The target is a lipoprotein SmpA/OmlA domain-containing protein from Prevotellaceae.

Target sequence: MMSGKTLDRIELGQTKDEVRAIMKGSPDNKRFTETTEQWEYKRYVNLEYKIILIDFYQGRVVSFNMLDDRLLPPPPSITIGAGYSN

Starting minibinder sequence: SRRRERRLRRAMEAAGFSDMQVRNFLRFVRREARASRGDREAARDALALSRASLSTFARRQGVSERTLRRLKRLARELFFRIASQ

Predicted structure:
Amino acid sequence: MMSGKTLDRIELGQTKDEVRAIMKGSPDNKRFTETTEQWEYKRYVNLEYKIILIDFYQGRVVSFNMLDDRLLPPPPSITIGAGYSN
Amino acid sequence: SRRRERRLRRAMEAAGFSDMQVRNFLRFVRREARASRGDREAARDALALSRASLSTFARRQGVSERTLRRLKRLARELFFRIASQ
Repeated sequence: MMSGKTLDRIELGQTKDEVRAIMKGSPDNKRFTETTEQWEYKRYVNLEYKIILIDFYQGRVVSFNMLDDRLLPPPPSITIGAGYSN
Repeated sequence: SRRRERRLRRAMEAAGFSDMQVRNFLRFVRREARASRGDREAARDALALSRASLSTFARRQGVSERTLRRLKRLARELFFRIASQ
């Protein structure tokens, strides 16, 4: 489990080594485009399962995003406006 | 630079950046603009990173090319305003 304060330490311009130190390990997945590399971390943060995406351009963080993914499936009748995104 | 910063913040919010993303981006621009004073190579590198950050967001969120160009222009103007102070 990871605290939300750990994620507050991610900043634009950080190196891959700095991100690994903050996140305490390598990403679960990596994706590449022609010019960028995206790291994906799957972590429990404050009792919620989150997908954390960190994009690197020339070895430096240029984007950071966190997607909520609820632990339980929604009820069969899904109400628009449930408070999460992917 | 306060007026330029507010203008960029509003444009980023309108484009769908979260509060955290806006704060992180503005902090980066301020920090790098100050650090690059008198150093053209550092300024070039920092601006390239800022543009790459905005492009990465635009690609992921479906932000129009027109909006992306506006964000890049506002970011560059703020950067050089701070760097010239």

Every structure described here is a computed model, and every binding outcome is a prediction drawn from such models rather than a measurement.

The variant R4A/F28L/R44E ranks about level with the starting design, which remains the template, the best design so far on which each variant is built. Binder F28, in helix 2, lies against target L12 and G13. The smaller leucine keeps only the L12 contact, while binder F57 settles against target S63. Positions 4 and 44 make no lasting contact before or after. In this combination, an aliphatic side chain appears able to stand in for the ring at position 28.

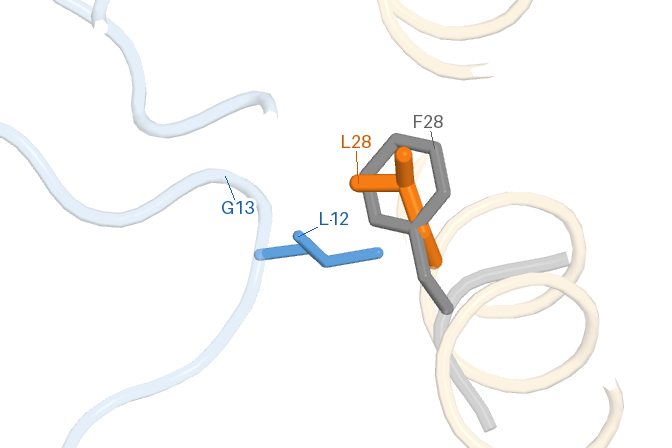
F28L beside target L12 and G13, with the old side chain in gray, the new one in orange and target residues in blue. Throughout, dashed lines are the polar contacts of just the one model drawn; the description keeps to bonds found in a majority of the models.

S53L gives a far poorer predicted binder. In the template, this helix 3 serine rests against V62, in a target strand, and hydrogen-bonds to its backbone. With leucine, the binder cannot be placed reliably. The replacement removes a hydroxyl and adds bulk where helix and strand meet closely, and either change could account for the loss.

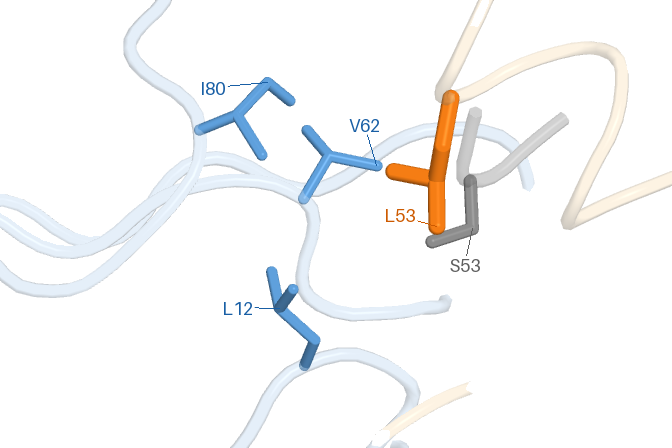
S53L with target L12, V62 and I80.

Q21R leaves the ranking essentially unchanged. The helix 2 glutamine has no consistent partner, whereas the longer arginine reaches target N65 and forms a hydrogen bond. Such a bond may gain little over those both groups would make with water. The template keeps Q21.

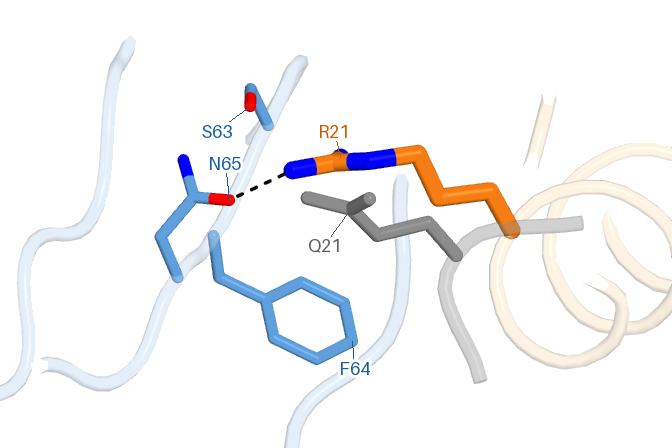
Q21R with target S63, F64 and N65.

M20F/F25I/L49W is predicted to destabilize the complex severely. In the template's helix 2, M20 makes no lasting contact and F25 leans on target L12, while L49 in helix 3 fits against target Y57, R60 and V62. The variant has no well-defined binding mode. Tryptophan may be too large for the leucine's place, or branched isoleucine may cover L12 poorly, but their effects cannot be separated.

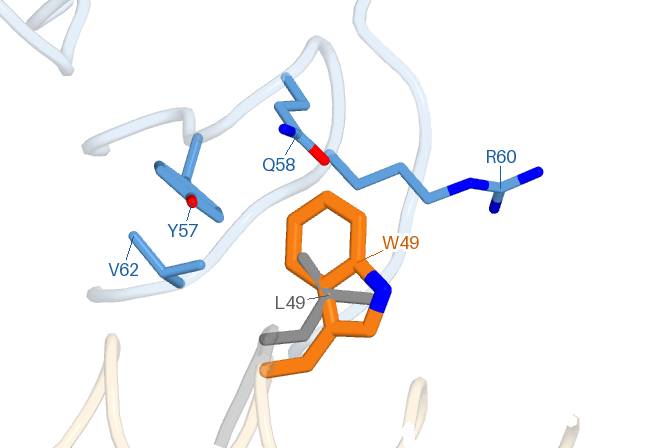
L49W among target Y57, Q58, R60 and V62.

The variant F25A/R31H/L49I ranks far worse, and its position on the target is uncertain. Besides altering the nonpolar contacts at binder positions 25 and 49, it removes R31, a helix 2 arginine that forms a salt bridge with target E11 and a hydrogen bond to the backbone of target L12. Histidine is shorter and mostly uncharged, alanine offers little packing surface, and isoleucine branches differently from leucine. Any of these could contribute.

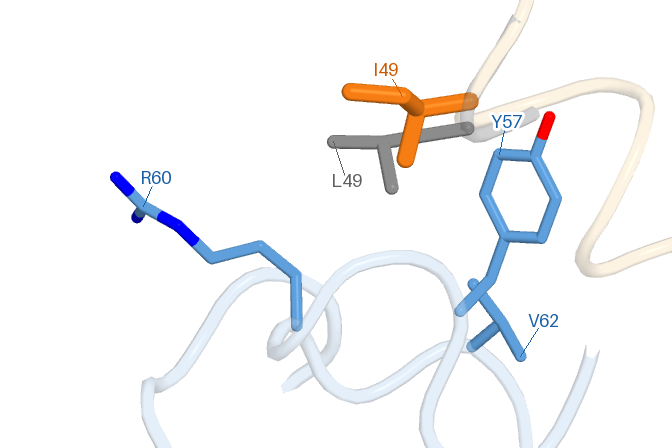
L49I, with the variant superimposed on the template's pose, near target Y57, R60 and V62.

R31V/R60F is predicted to diminish binding sharply. Binder R60, in helix 3, pairs with the charge of target D55 and hydrogen-bonds to target S63, much as binder R31 engages target E11 and the L12 backbone. Neither new side chain can supply a charge or a hydrogen bond, and no dependable complex emerges. A likely cost is that polar target groups are left without partners.

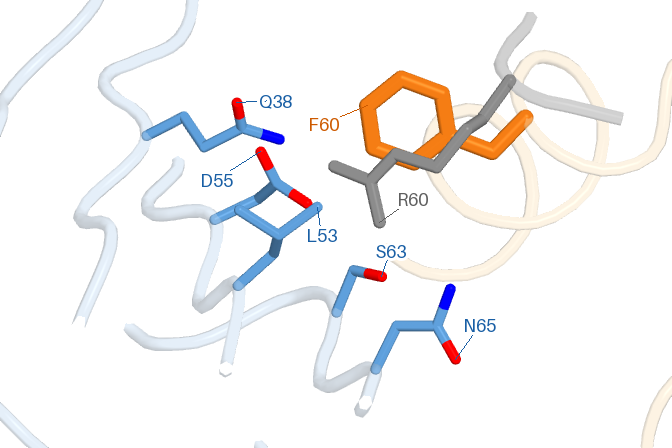
Binder R60F, overlaid on the template's pose, with target residues including D55, S63 and N65.

By the score, R31F/R60I is greatly inferior to the template. The same arginines lose their polar groups, now with the ring at position 31 and the branched side chain at position 60, and again the binder finds no settled orientation. This suggests that at least one site needs polar character, without showing which one or whether it needs a charge.

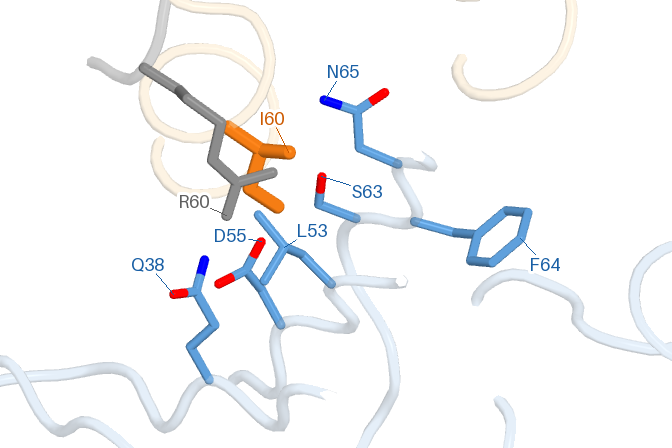
Binder R60I, overlaid on the template's pose, with target residues including Q38, D55 and S63.

T56V/F57Q/I82V is a far better predicted binder and becomes the template. In helix 3, T56 lay against target S63, whereas the similarly shaped but nonpolar valine lies against target D55. Next to it, F57 had no persistent contact, and glutamine just grazes target V62 and S63. Position 82, in helix 4, stays out of the interface. Helix 3 may now sit more comfortably on the target strands, but the contact changes are modest for so large a gain, and no single replacement can take the credit.

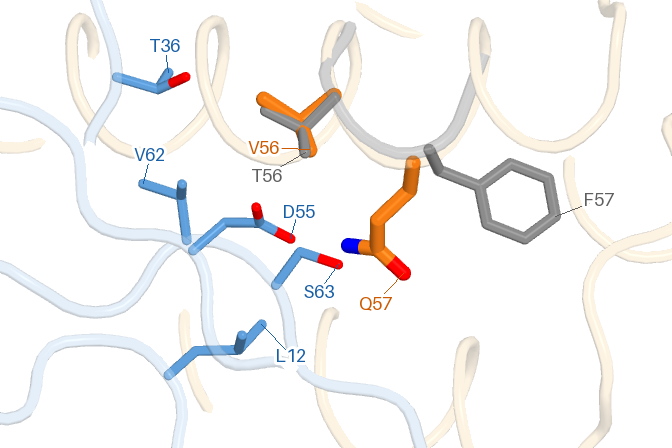
T56V and F57Q with target L12, T36, D55, V62 and S63.

Against this new template, F25L/A52V/R60Y ranks much worse and yields no trustworthy arrangement of the two chains. Each replacement alters an existing contact: binder F25 with target L12, binder A52 with target Y57, and binder R60 with target D55 and S63. Leucine offers less surface than phenylalanine, valine may crowd Y57, and a rigid tyrosine may hold its hydroxyl in the wrong place to reproduce the arginine's bonds.

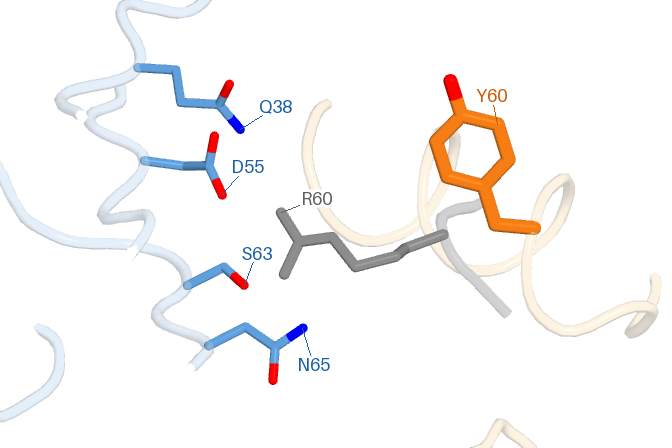
Binder R60Y, superimposed on the template's pose, beside target Q38, D55, S63 and N65.

The single replacement A48D is predicted to destabilize the complex greatly. This helix 3 alanine only brushes target Y57, yet with aspartate the binder has no reliable placement. So light a contact does not explain the result. Possibly a carboxylate is costly at the edge of the interface, or aspartate, a poor helix former, unsettles the binder itself.

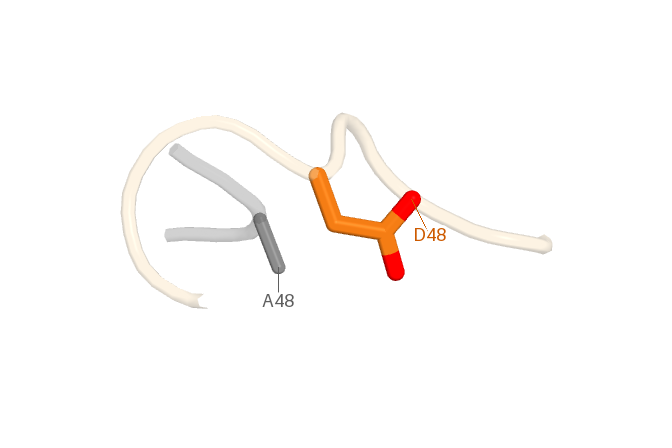
A48D, overlaid on the template's pose, with no target residue near enough to be drawn.

With Q57L, the design is far inferior by the score. Binder Q57 lightly touches target V62 and S63, and leucine retains only a glancing contact with S63. The visible difference is small, but this replacement isolates position 57 and shows that its identity matters. A slender polar amide plausibly suits the neighboring target backbone and serine hydroxyl better than a branched hydrocarbon does.

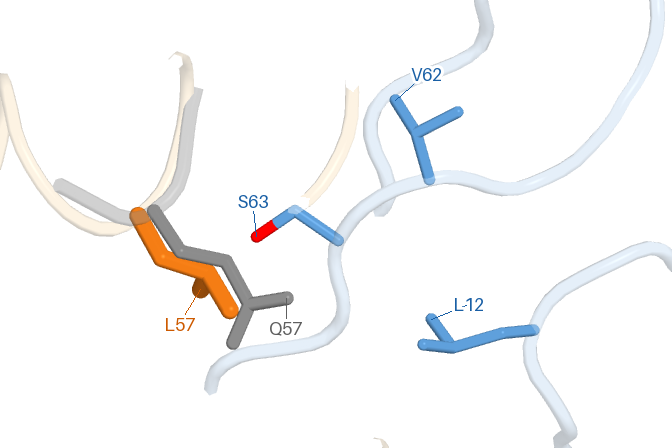
Q57L with target L12, V62 and S63.

F25K/F28Y/R60H makes a much poorer predicted binder, for which no convincing complex is found. Lysine puts a charge where binder F25 covered target L12, and tyrosine adds a hydroxyl to the ring lying over target L12 and G13. Histidine at binder position 60 may be unable to span target D55 and S63. With nonpolar and polar contacts altered together, the cause remains unresolved.

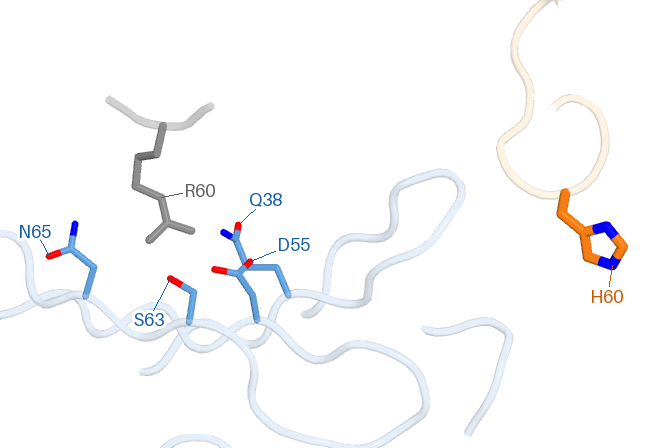
Binder R60H, superimposed on the template's pose, with target Q38, D55, S63 and N65.

R60Q is predicted to boost binding and is carried forward. Glutamine gives up the salt bridge but hydrogen-bonds to both target D55 and S63. Other contacts appear as well: binder M20 meets target F64, binder Q21 hydrogen-bonds to target N65, and binder Q57 bonds to the backbone of target V62. A positive charge is therefore dispensable at binder position 60. The shorter amide may satisfy the same partners while letting the surrounding surfaces fit more closely.

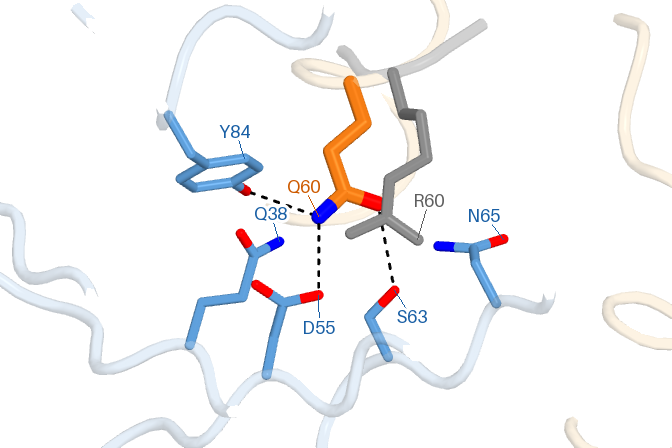
Binder R60Q with target Q38, D55, S63, N65 and Y84.

Q21R/S50L ranks better and becomes the template in turn. Position 21 trades its hydrogen bond to target N65 for faint contact with target S63 and N65, and position 50, in helix 3, has no regular partner in either form. Binder E32 gains a salt bridge with target R60. Meanwhile, binder M20 leaves target F64, and binder Q57 loses its bond to the V62 backbone and its packing against S63. Leucine may help by favoring the helix, but that is conjecture: Q21R alone was neutral on an earlier template, and S50L has no separate test.

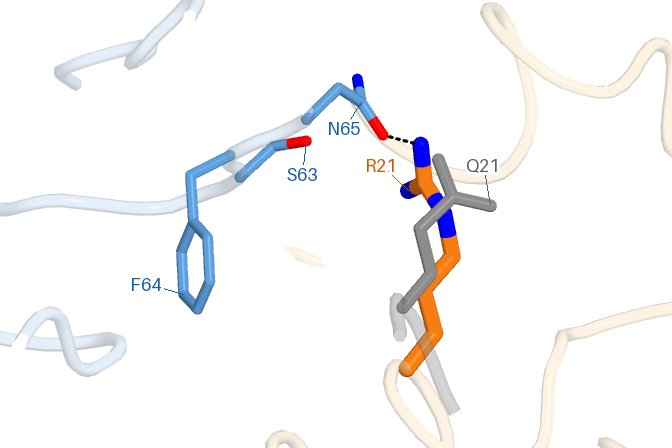
Q21R alongside target S63, F64 and N65.

F28Y is a poorer predicted binder than the template. Tyrosine covers target L12 and G13 just as phenylalanine does, but the salt bridge from binder E32 to target R60 disappears. The return of binder M20 to target F64, and of the bond from binder Q57 to the V62 backbone, does not make up the difference. The added hydroxyl may shift how helix 2 sits, and F28 is retained.

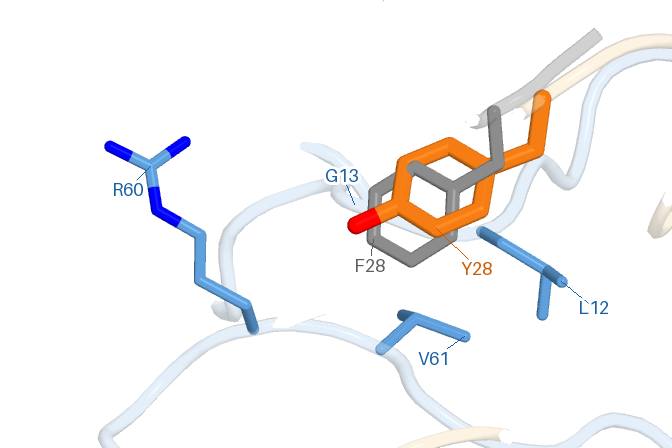
F28Y with target L12, G13, R60 and V61.

E13R/D39S is predicted to leave binding much as it is. Neither binder position 13, in helix 1, nor position 39, in a loop, engages the target before or after replacement. That probably explains why reversing one charge and removing another matter so little. The template is unchanged.

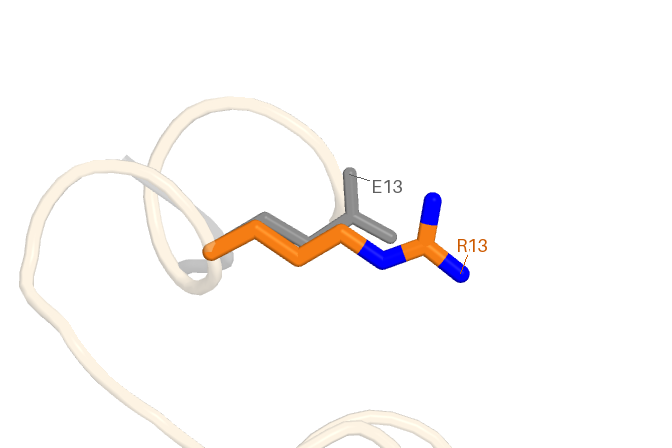
E13R, with no target residue close enough to appear.

E13R/R59G is neither clearly superior nor inferior by the score, and is not adopted. Position 13 again has no partner. Binder R59 adjoins the interfacial Q60 but makes no sustained target contact, and neither does glycine. Successive helix residues point in different directions, so a tolerant position can lie directly beside a sensitive one.

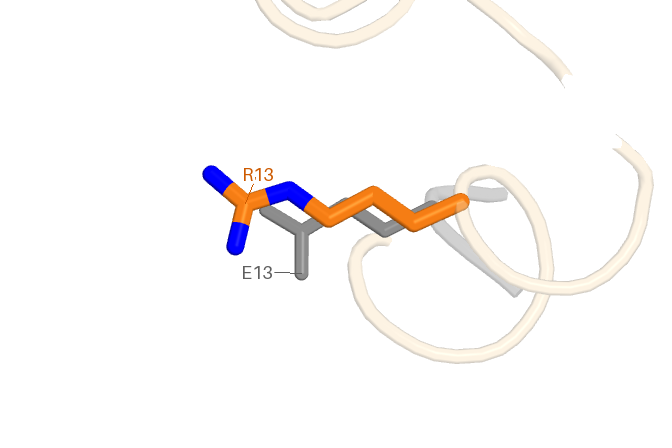
E13R in the E13R/R59G variant, with no target residue within drawing range.

F28Q/V56L/Q57Y ranks far worse, with no credible docked arrangement. In the template, binder F28 covers target L12 and G13, binder V56 fits against target D55 and V62, and binder Q57 skims target L12, V62 and S63. The variant removes a nonpolar ring from helix 2 and enlarges adjacent side chains on helix 3. Lost packing, crowding against the strands, or both could be responsible.

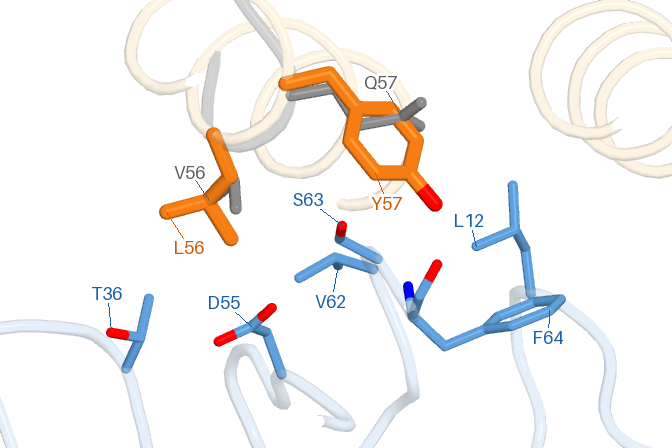
V56L and Q57Y, overlaid on the template's pose, with target residues including L12, D55, V62 and S63.

The best design overall is the last template, which carries Q21R/S50L/T56V/F57Q/R60Q/I82V. It is a far better predicted binder than the starting design, and its interface is modeled with confidence.

Final sequence: SRRRERRLRRAMEAAGFSDMRVRNFLRFVRREARASRGDREAARDALALLRASLSVQARQQGVSERTLRRLKRLARELFFRVASQ

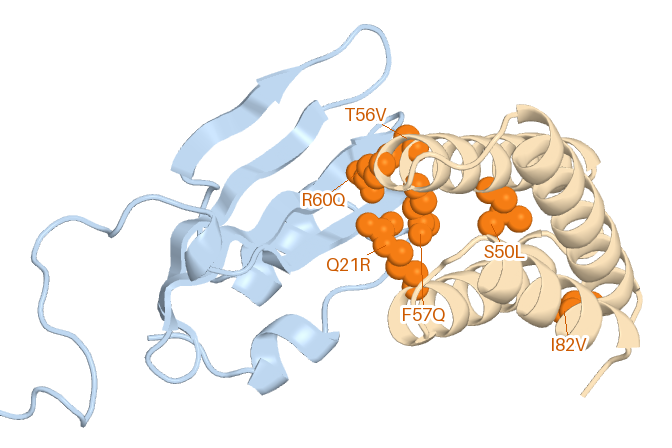
The whole final complex, with the target in pale blue, the binder in pale orange and the side chains that differ from the start as orange spheres.

The predictions favor a binder that sets helix 2 against the target loop at E11 to G13, and helix 3 against the target strands. On helix 2, N24, F25 and F28 gather around target L12, R31 engages target E11 and the L12 backbone, and E32 pairs with target R60. This calls for nonpolar cover over the leucine with complementary charges beside it, although the replacements at positions 25 and 31 were tested only in combination. At position 28, phenylalanine is preferred to tyrosine, and leucine is tolerated in one combined variant.

On helix 3, the favored pattern is compact nonpolar side chains interspersed with neutral hydrogen-bonding ones. Binder L49 rests on target R60 and V62, A52 on target Y57, and V56 on target D55 and V62. The clearest preferences, each supported by a single replacement, are for serine over leucine at position 53, where it bonds to the target backbone, for glutamine over leucine at 57, and for glutamine over arginine at 60, where it bonds to target D55 and S63.

The models argue against aspartate at binder position 48, bulky nonpolar residues at 53 or 57, and removing the polar groups from 31 and 60 together. Changes at positions without target contacts, such as 4, 13, 39, 44 and 59, appear to offer little either way. Above all, the predictions favor keeping target L12 covered and meeting the strands with side chains that fit closely and satisfy their polar groups.